Side-chain replacements in a nanobody modelled against a Fibrisoma response regulator receiver protein

The target is a response regulator receiver protein from Fibrisoma, possibly a single domain of it, with the sequence: MLHRNCPLIYVVDDDADDTYVLSVLFEENHKDCTVRFLKDGSDLMIRLTHSLDGRLPDLILLDLHMPILSGKEILQLLACDEQLRSIPVAVMSGSDEESVVKYCFQLGAAAFISKIKSYPQLVQAVDGLMKQCLFSTAD

The starting nanobody, numbered consecutively along its chain rather than by an antibody scheme, is: QVQLQESGGGLVQPGGSLRLSCAASGDIRSILNMGWYRQSPGKQRELVATIQTWDGGAHVYSVKGRFTISRENAKNAWYLQMNSLKPEDTGVYYCHAFSIRREQSWGQGTQVTVSS

Here is the predicted structure of the unmutated complex.
Amino acid sequence: MLHRNCPLIYVVDDDADDTYVLSVLFEENHKDCTVRFLKDGSDLMIRLTHSLDGRLPDLILLDLHMPILSGKEILQLLACDEQLRSIPVAVMSGSDEESVVKYCFQLGAAAFISKIKSYPQLVQAVDGLMKQCLFSTAD
Amino acid sequence: QVQLQESGGGLVQPGGSLRLSCAASGDIRSILNMGWYRQSPGKQRELVATIQTWDGGAHVYSVKGRFTISRENAKNAWYLQMNSLKPEDTGVYYCHAFSIRREQSWGQGTQVTVSS
Repeated sequence: MLHRNCPLIYVVDDDADDTYVLSVLFEENHKDCTVRFLKDGSDLMIRLTHSLDGRLPDLILLDLHMPILSGKEILQLLACDEQLRSIPVAVMSGSDEESVVKYCFQLGAAAFISKIKSYPQLVQAVDGLMKQCLFSTAD
Repeated sequence: QVQLQESGGGLVQPGGSLRLSCAASGDIRSILNMGWYRQSPGKQRELVATIQTWDGGAHVYSVKGRFTISRENAKNAWYLQMNSLKPEDTGVYYCHAFSIRREQSWGQGTQVTVSS
């Protein structure tokens, strides 16, 4: 069902270098996706709660370290809503903070992606995640 | 739907080793990550280890390198190797899967008892 429409991806990250890398990644490797780049949790929650895209995203790529509302706080907010907690969330981090990653999985994160990887490794990780999240609902 | 079956638990002396196995059946292609949780007597269930199906990324928590999680793709099976076991590792160990279909699947649990 979801794969009959263009996949909708939200990227929540306030770092301009990270968002540039991800924009190139999606433009080069996932041209059929609609990708929204959101600067913080407020932008995310406004877009979700007001249905600004007319549907929920198929995947959220969520940076842990943001200045106003952290990725952990966003996961907590998403977990409190029956519809929003069903959205797969992949947590992205430029660090190896294993205690934070453990907590995010306990809060319902579906995946963790290290931002330390080379660009080809990042492409491979995102492509694999996209295939798992989107393709498994196609029948 | 994903069904999970644990095996490999038992009674072991401190310093010993056990390998827990989790066999998955059903819609295994939908699994995004597999984990092992444990529940000690009188405590809440806690996450011990996770492994991601698309890239094999593995994390082990709070056991100072004594446990290792792995996957055997050909058998649709996941393993928790537990070395240098301590009495505080005693508990019921649960295999857990989180699917893209927003479903969480739990095994029945396997008892691990480490007694001096």

All structures and binding outcomes described here come from computation, and none has been measured.

The first trial makes the replacement R102F in the starting design, which serves as the parent sequence until a variant surpasses it. In CDR3, R102 lies against target residues R85, S86, I87 and P88 and hydrogen-bonds to the R85 backbone. When R102F is introduced, the predicted complex is about as tight as before, and the parent sequence stands. The phenylalanine meets the target's R85, S86 and G108 without that hydrogen bond, which suggests that the bond is dispensable or that the ring compensates for it.

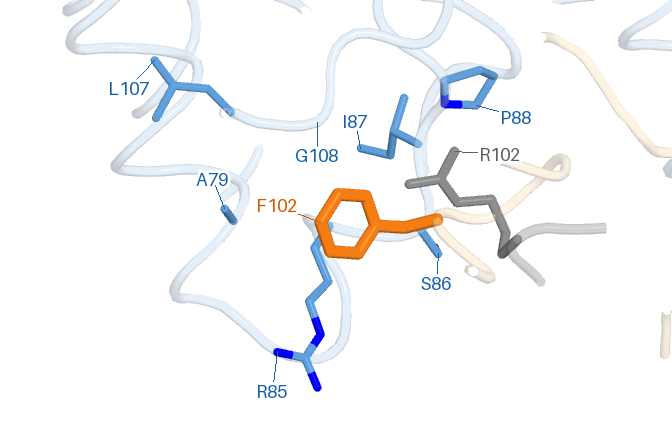
R102F near target residues R85, S86, P88 and G108, with the old side chain in gray, the new one in orange and the target's residues in blue. The close-ups each come from a single predicted structure, whose polar contacts are dashed; the text follows the consensus of the predictions, so the two can differ.

The next trial is N33L, in CDR1, where the asparagine touches the target's F105 and hydrogen-bonds to the backbone of its A110. Edited in this way, the binder is predicted to bind far more strongly, and the variant becomes the parent sequence. Leucine keeps the F105 contact and gives up the hydrogen bond. A hydrocarbon side chain probably suits the neighbouring aromatic ring better than an amide, which is costly to strip of water.

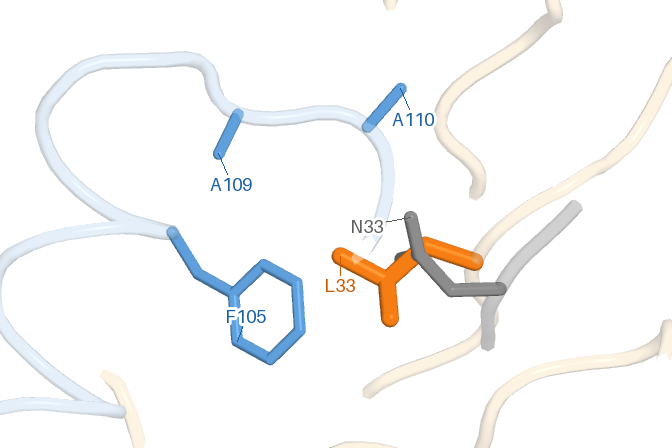
N33L beside target residues F105, A109 and A110.

I100M alters a CDR3 residue that rests against the target's P88, C133 and S136. With I100M, the modelled binder holds the target more firmly, and the replacement is carried forward. Methionine touches target residues P88, Q132 and C133, while the binder's L33 gains the target's A110 and its F98 gains S86 and I87. The flexible, unbranched side chain may let this largely nonpolar patch fit together more closely.

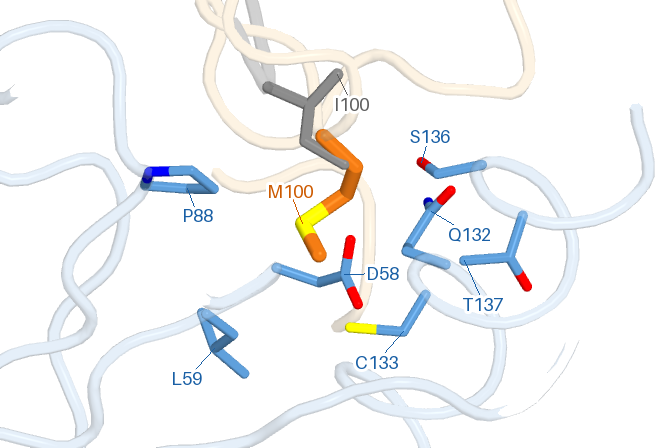
I100M among target residues including P88, Q132, C133 and S136.

R101H changes the adjacent arginine, which forms a salt bridge with the target's D139 and a hydrogen bond to the backbone of its S136. If R101H is introduced, binding is expected to weaken, so the arginine stays. Histidine makes no lasting contact, and the binder's M100 loses the target's P88. Being shorter and mostly uncharged, histidine seems unable to replace the interactions that arginine makes in this parent sequence.

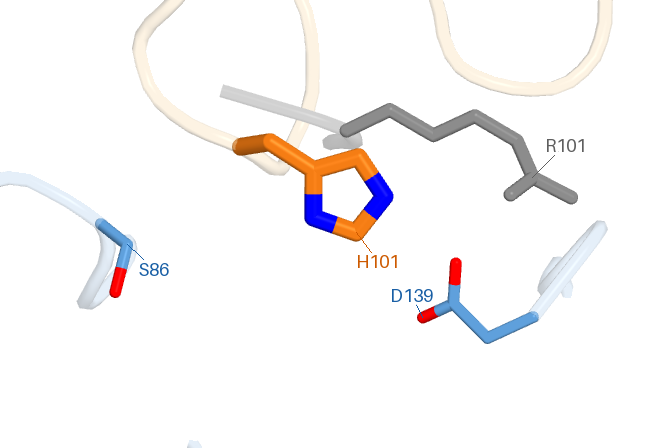
R101H with target residues S86 and D139, the old binder superimposed on the new pose.

S99T concerns a CDR3 serine that only grazes the target's P88. In the prediction, this variant looks like neither a better nor a worse binder than the parent sequence, and it is set aside. Threonine has no persistent target contact. The binder's L33 and F98 lose the contacts gained with I100M, while its W54 picks up the target's Q132 and its F98 picks up G108, so these shifts may simply balance.

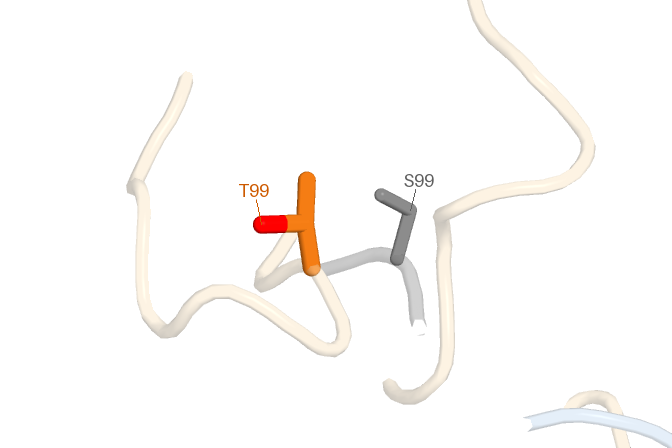
S99T, with no target residue near enough to be drawn.

F98Y adds a hydroxyl to a CDR3 ring that lies against target residues S86, I87, P88 and A110. In the F98Y variant, the computed hold on the target is weaker, and phenylalanine is retained. Tyrosine keeps only P88 and A110, and the binder's L33, M100 and R101 each lose an interaction. The hydroxyl may be hard to accommodate on this mostly nonpolar surface.

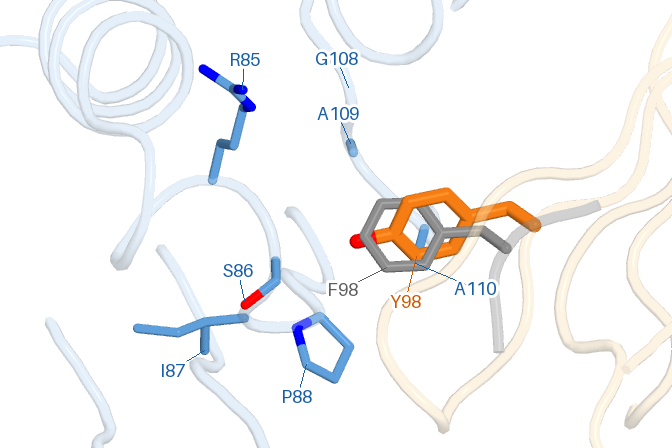
F98Y with target residues S86, I87, P88 and A110.

S99A removes the hydroxyl from the binder serine that brushes the target's P88. When it is introduced, the predicted complex is weaker, and the parent sequence is unchanged. Alanine makes no stable contact, and the mixed gains and losses elsewhere do not explain the result. Since threonine is tolerated here, a hydroxyl may help to shape CDR3.

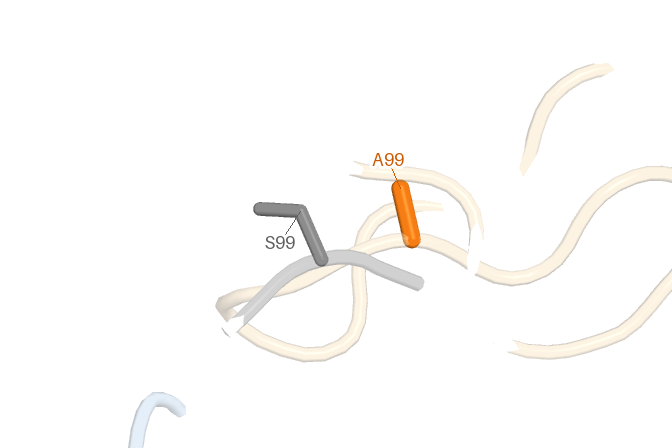
S99A, with no target residue within drawing range.

L33Q places an amide where the binder's leucine touches the target's F105 and A110. So edited, the binder is expected to bind far less strongly, and leucine is kept. Glutamine still meets F105 and hydrogen-bonds to the backbone of the target's A109, but the binder's L47 and F98 lose contacts. As with the original asparagine, a hydrogen bond appears to be a poor substitute for nonpolar contact at this site.

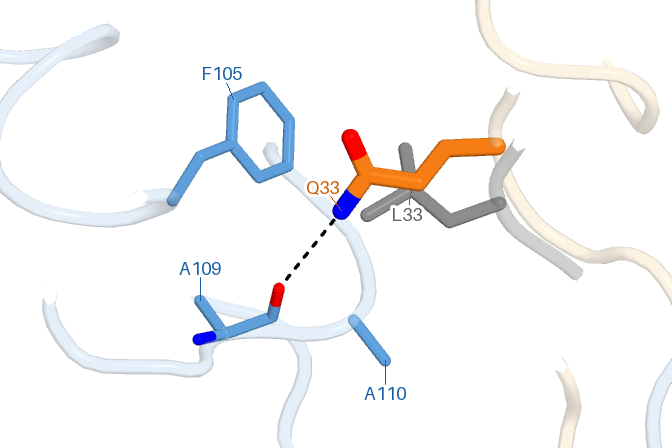
L33Q next to target residues F105, A109 and A110.

F98L exchanges the binder ring that spans the target's S86, I87, P88 and A110 for a smaller, aliphatic group. With F98L, the modelled binder holds the target about as firmly, and the replacement is not adopted. Leucine reaches only A110, and several other contacts lapse. A new hydrogen bond from the binder's R102 to the backbone of the target's G108 may offset these losses.

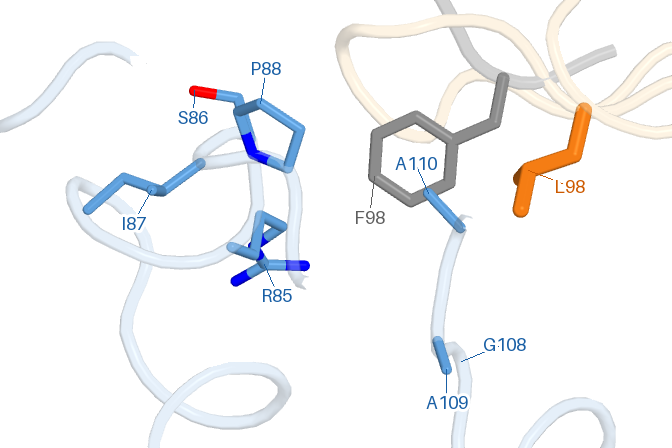
F98L with target residues S86, I87, P88, G108 and A110.

Q52L lies in CDR2, where the glutamine touches the target's F105 and hydrogen-bonds to the backbone of F112, a target strand residue. If Q52L is introduced, binding is predicted to weaken greatly, and glutamine remains. The variant cannot be placed reliably on the target, so its contacts are unknown. Leucine's side chain cannot form the hydrogen bond, which may be what positions CDR2 against the strand.

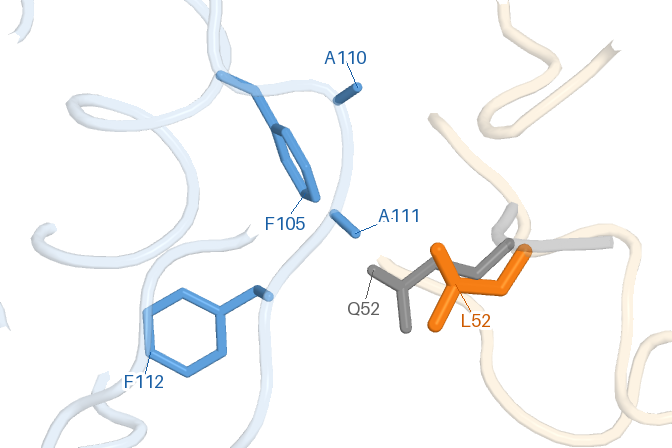
Q52L with target residues F105, A110, A111 and F112, the variant superimposed on the earlier design's pose.

E103G removes a CDR3 side chain that has no regular contact with the target. The E103G variant looks like a better binder in the model and becomes the parent sequence. Glycine only skims the target's S86. The binder's M100 now reaches the target's D58 instead of Q132, its R101 trades a salt bridge with D139 for one with D58, and the backbone of its L47 hydrogen-bonds to the target's Q106. Greater flexibility or the loss of a negative charge could allow this rearrangement.

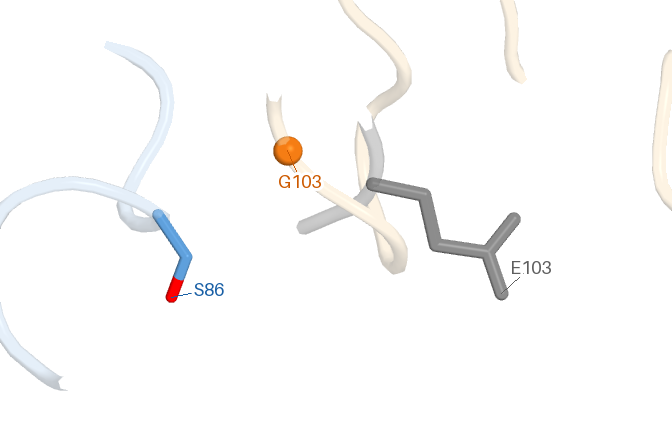
E103G near target residue S86.

G57T adds a side chain at a CDR2 position with no sustained target contact. In this variant, the predicted hold on the target is stronger, and the replacement is carried forward. Threonine also stays clear of the target, so contacts offer no explanation. One possibility is that replacing glycine stiffens the loop bearing the binder's Q52 and W54.

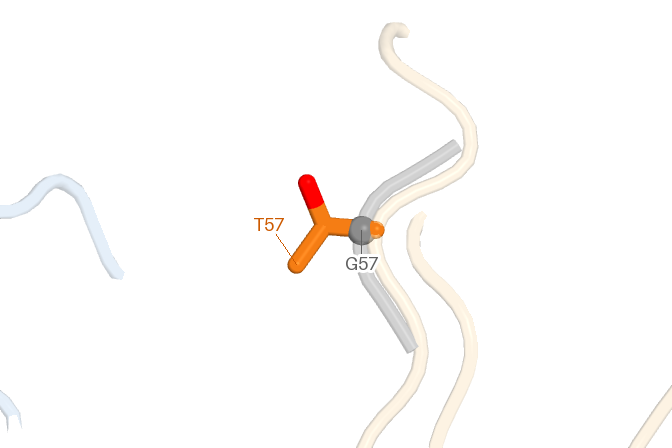
G57T, with no target residue close enough to appear.

R101H is next tried in the current parent sequence, where the arginine pairs with the target's D58. When it is introduced, the computed complex is essentially no different in strength, and the arginine is left in place. Histidine makes only glancing contact with target residues D58 and T137, while the binder's R29 gains the target's D139. The value of this arginine seems to depend on its surroundings, with the D58 salt bridge more easily spared than the earlier interactions with D139 and S136.

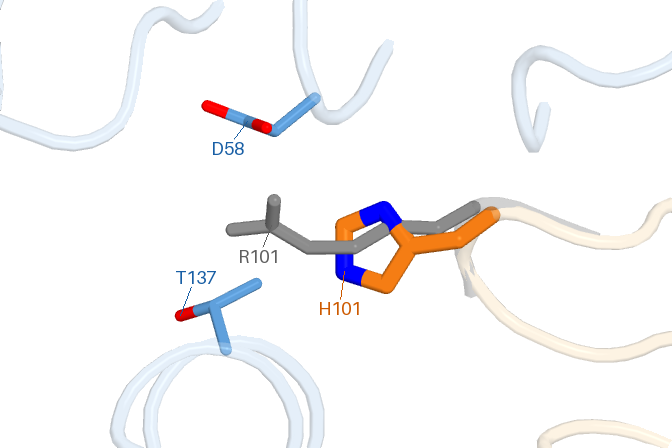
R101H with target residues D58 and T137.

F98L is also repeated, now with the binder's ring against the target's I87, P88 and A110. With this edit, the binder is predicted to bind far less strongly, and phenylalanine is retained. Leucine again reaches only A110, which the binder's L33 ceases to touch. This time no new hydrogen bond to the target's G108 appears, so the lost coverage may go uncompensated. Tolerance in one parent sequence need not carry over to another.

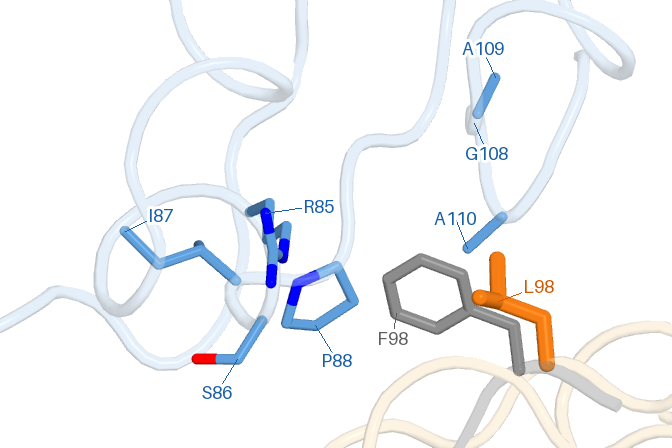
F98L in the current parent sequence, with target residues I87, P88, G108 and A110.

L32Q alters a CDR1 leucine that lies against the target's helical residues Q132 and C133. With L32Q, the modelled binder holds the target much less firmly, and the variant is discarded. Glutamine keeps only Q132, while the binder's L33 loses the target's A110 and its F98 loses I87 and P88. A polar group here probably disturbs the nonpolar cluster shared by CDR1 and CDR3.

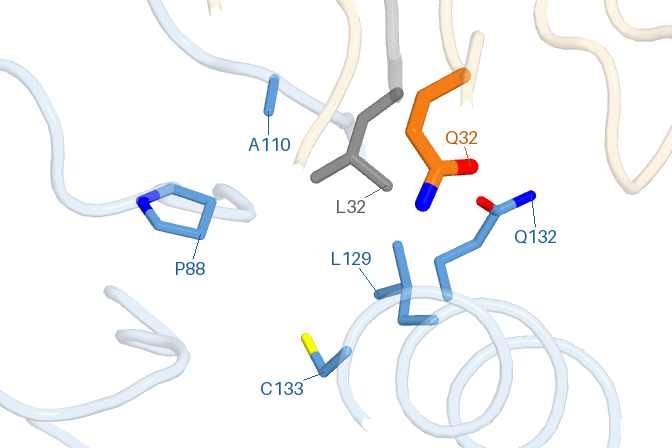
L32Q among target residues P88, A110, L129, Q132 and C133.

L33Q is then applied to the current parent sequence, whose leucine still touches the target's F105 and A110. If it is introduced, binding is expected to weaken, and leucine stays. Glutamine contacts only F105, and the binder's F98 loses the target's I87. Scattered new contacts elsewhere apparently fail to make up the difference, which again points to a preference for a nonpolar side chain.

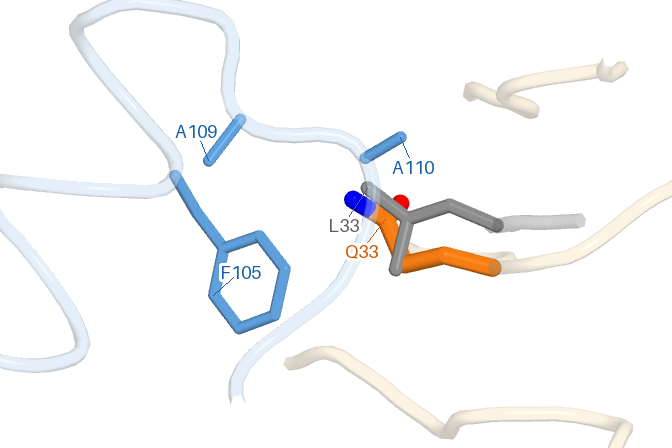
L33Q in the current parent sequence, beside target residues F105, A109 and A110.

The best design overall carries N33L+G57T+I100M+E103G. It has a confidently modelled interface and is predicted to bind far better than the starting nanobody. Its sequence is: QVQLQESGGGLVQPGGSLRLSCAASGDIRSILLMGWYRQSPGKQRELVATIQTWDGTAHVYSVKGRFTISRENAKNAWYLQMNSLKPEDTGVYYCHAFSMRRGQSWGQGTQVTVSS

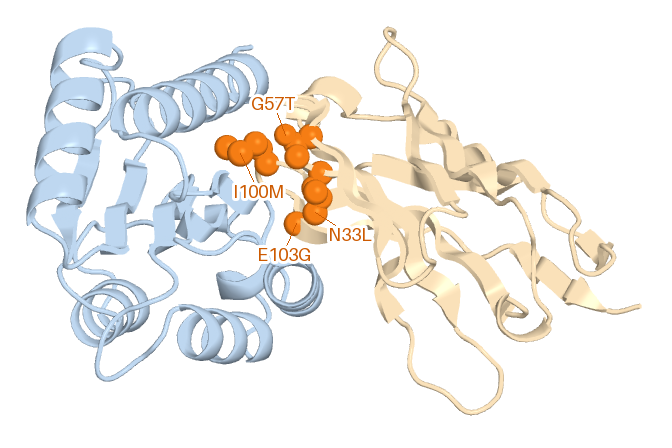
The whole final complex, with the target in pale blue, the binder in pale orange and the side chains that differ from the start as orange spheres.

Taken together, the predictions favor nonpolar side chains over the target surface formed by I87, P88, F105, A110 and C133. On the binder, this means leucine at 32 and 33, phenylalanine at 98 and methionine rather than isoleucine at 100, together with one well-placed polar residue, Q52, bonded to the backbone of the target's F112. Away from the main contacts, they favor threonine at 57, glycine at 103 and serine or threonine at 99. Arginine at 101 matters in only one of the two settings tried, and position 102 accepts phenylalanine. The binder's W54 meets the target's A111, I113, A125, L129 and Q132, and its E46, L47 and Y61 gather around the target's K102, although no trial tests their contribution. The predictions disfavor amides at binder positions 32 and 33, leucine at 52, alanine at 99 and tyrosine at 98, where leucine is also a risk.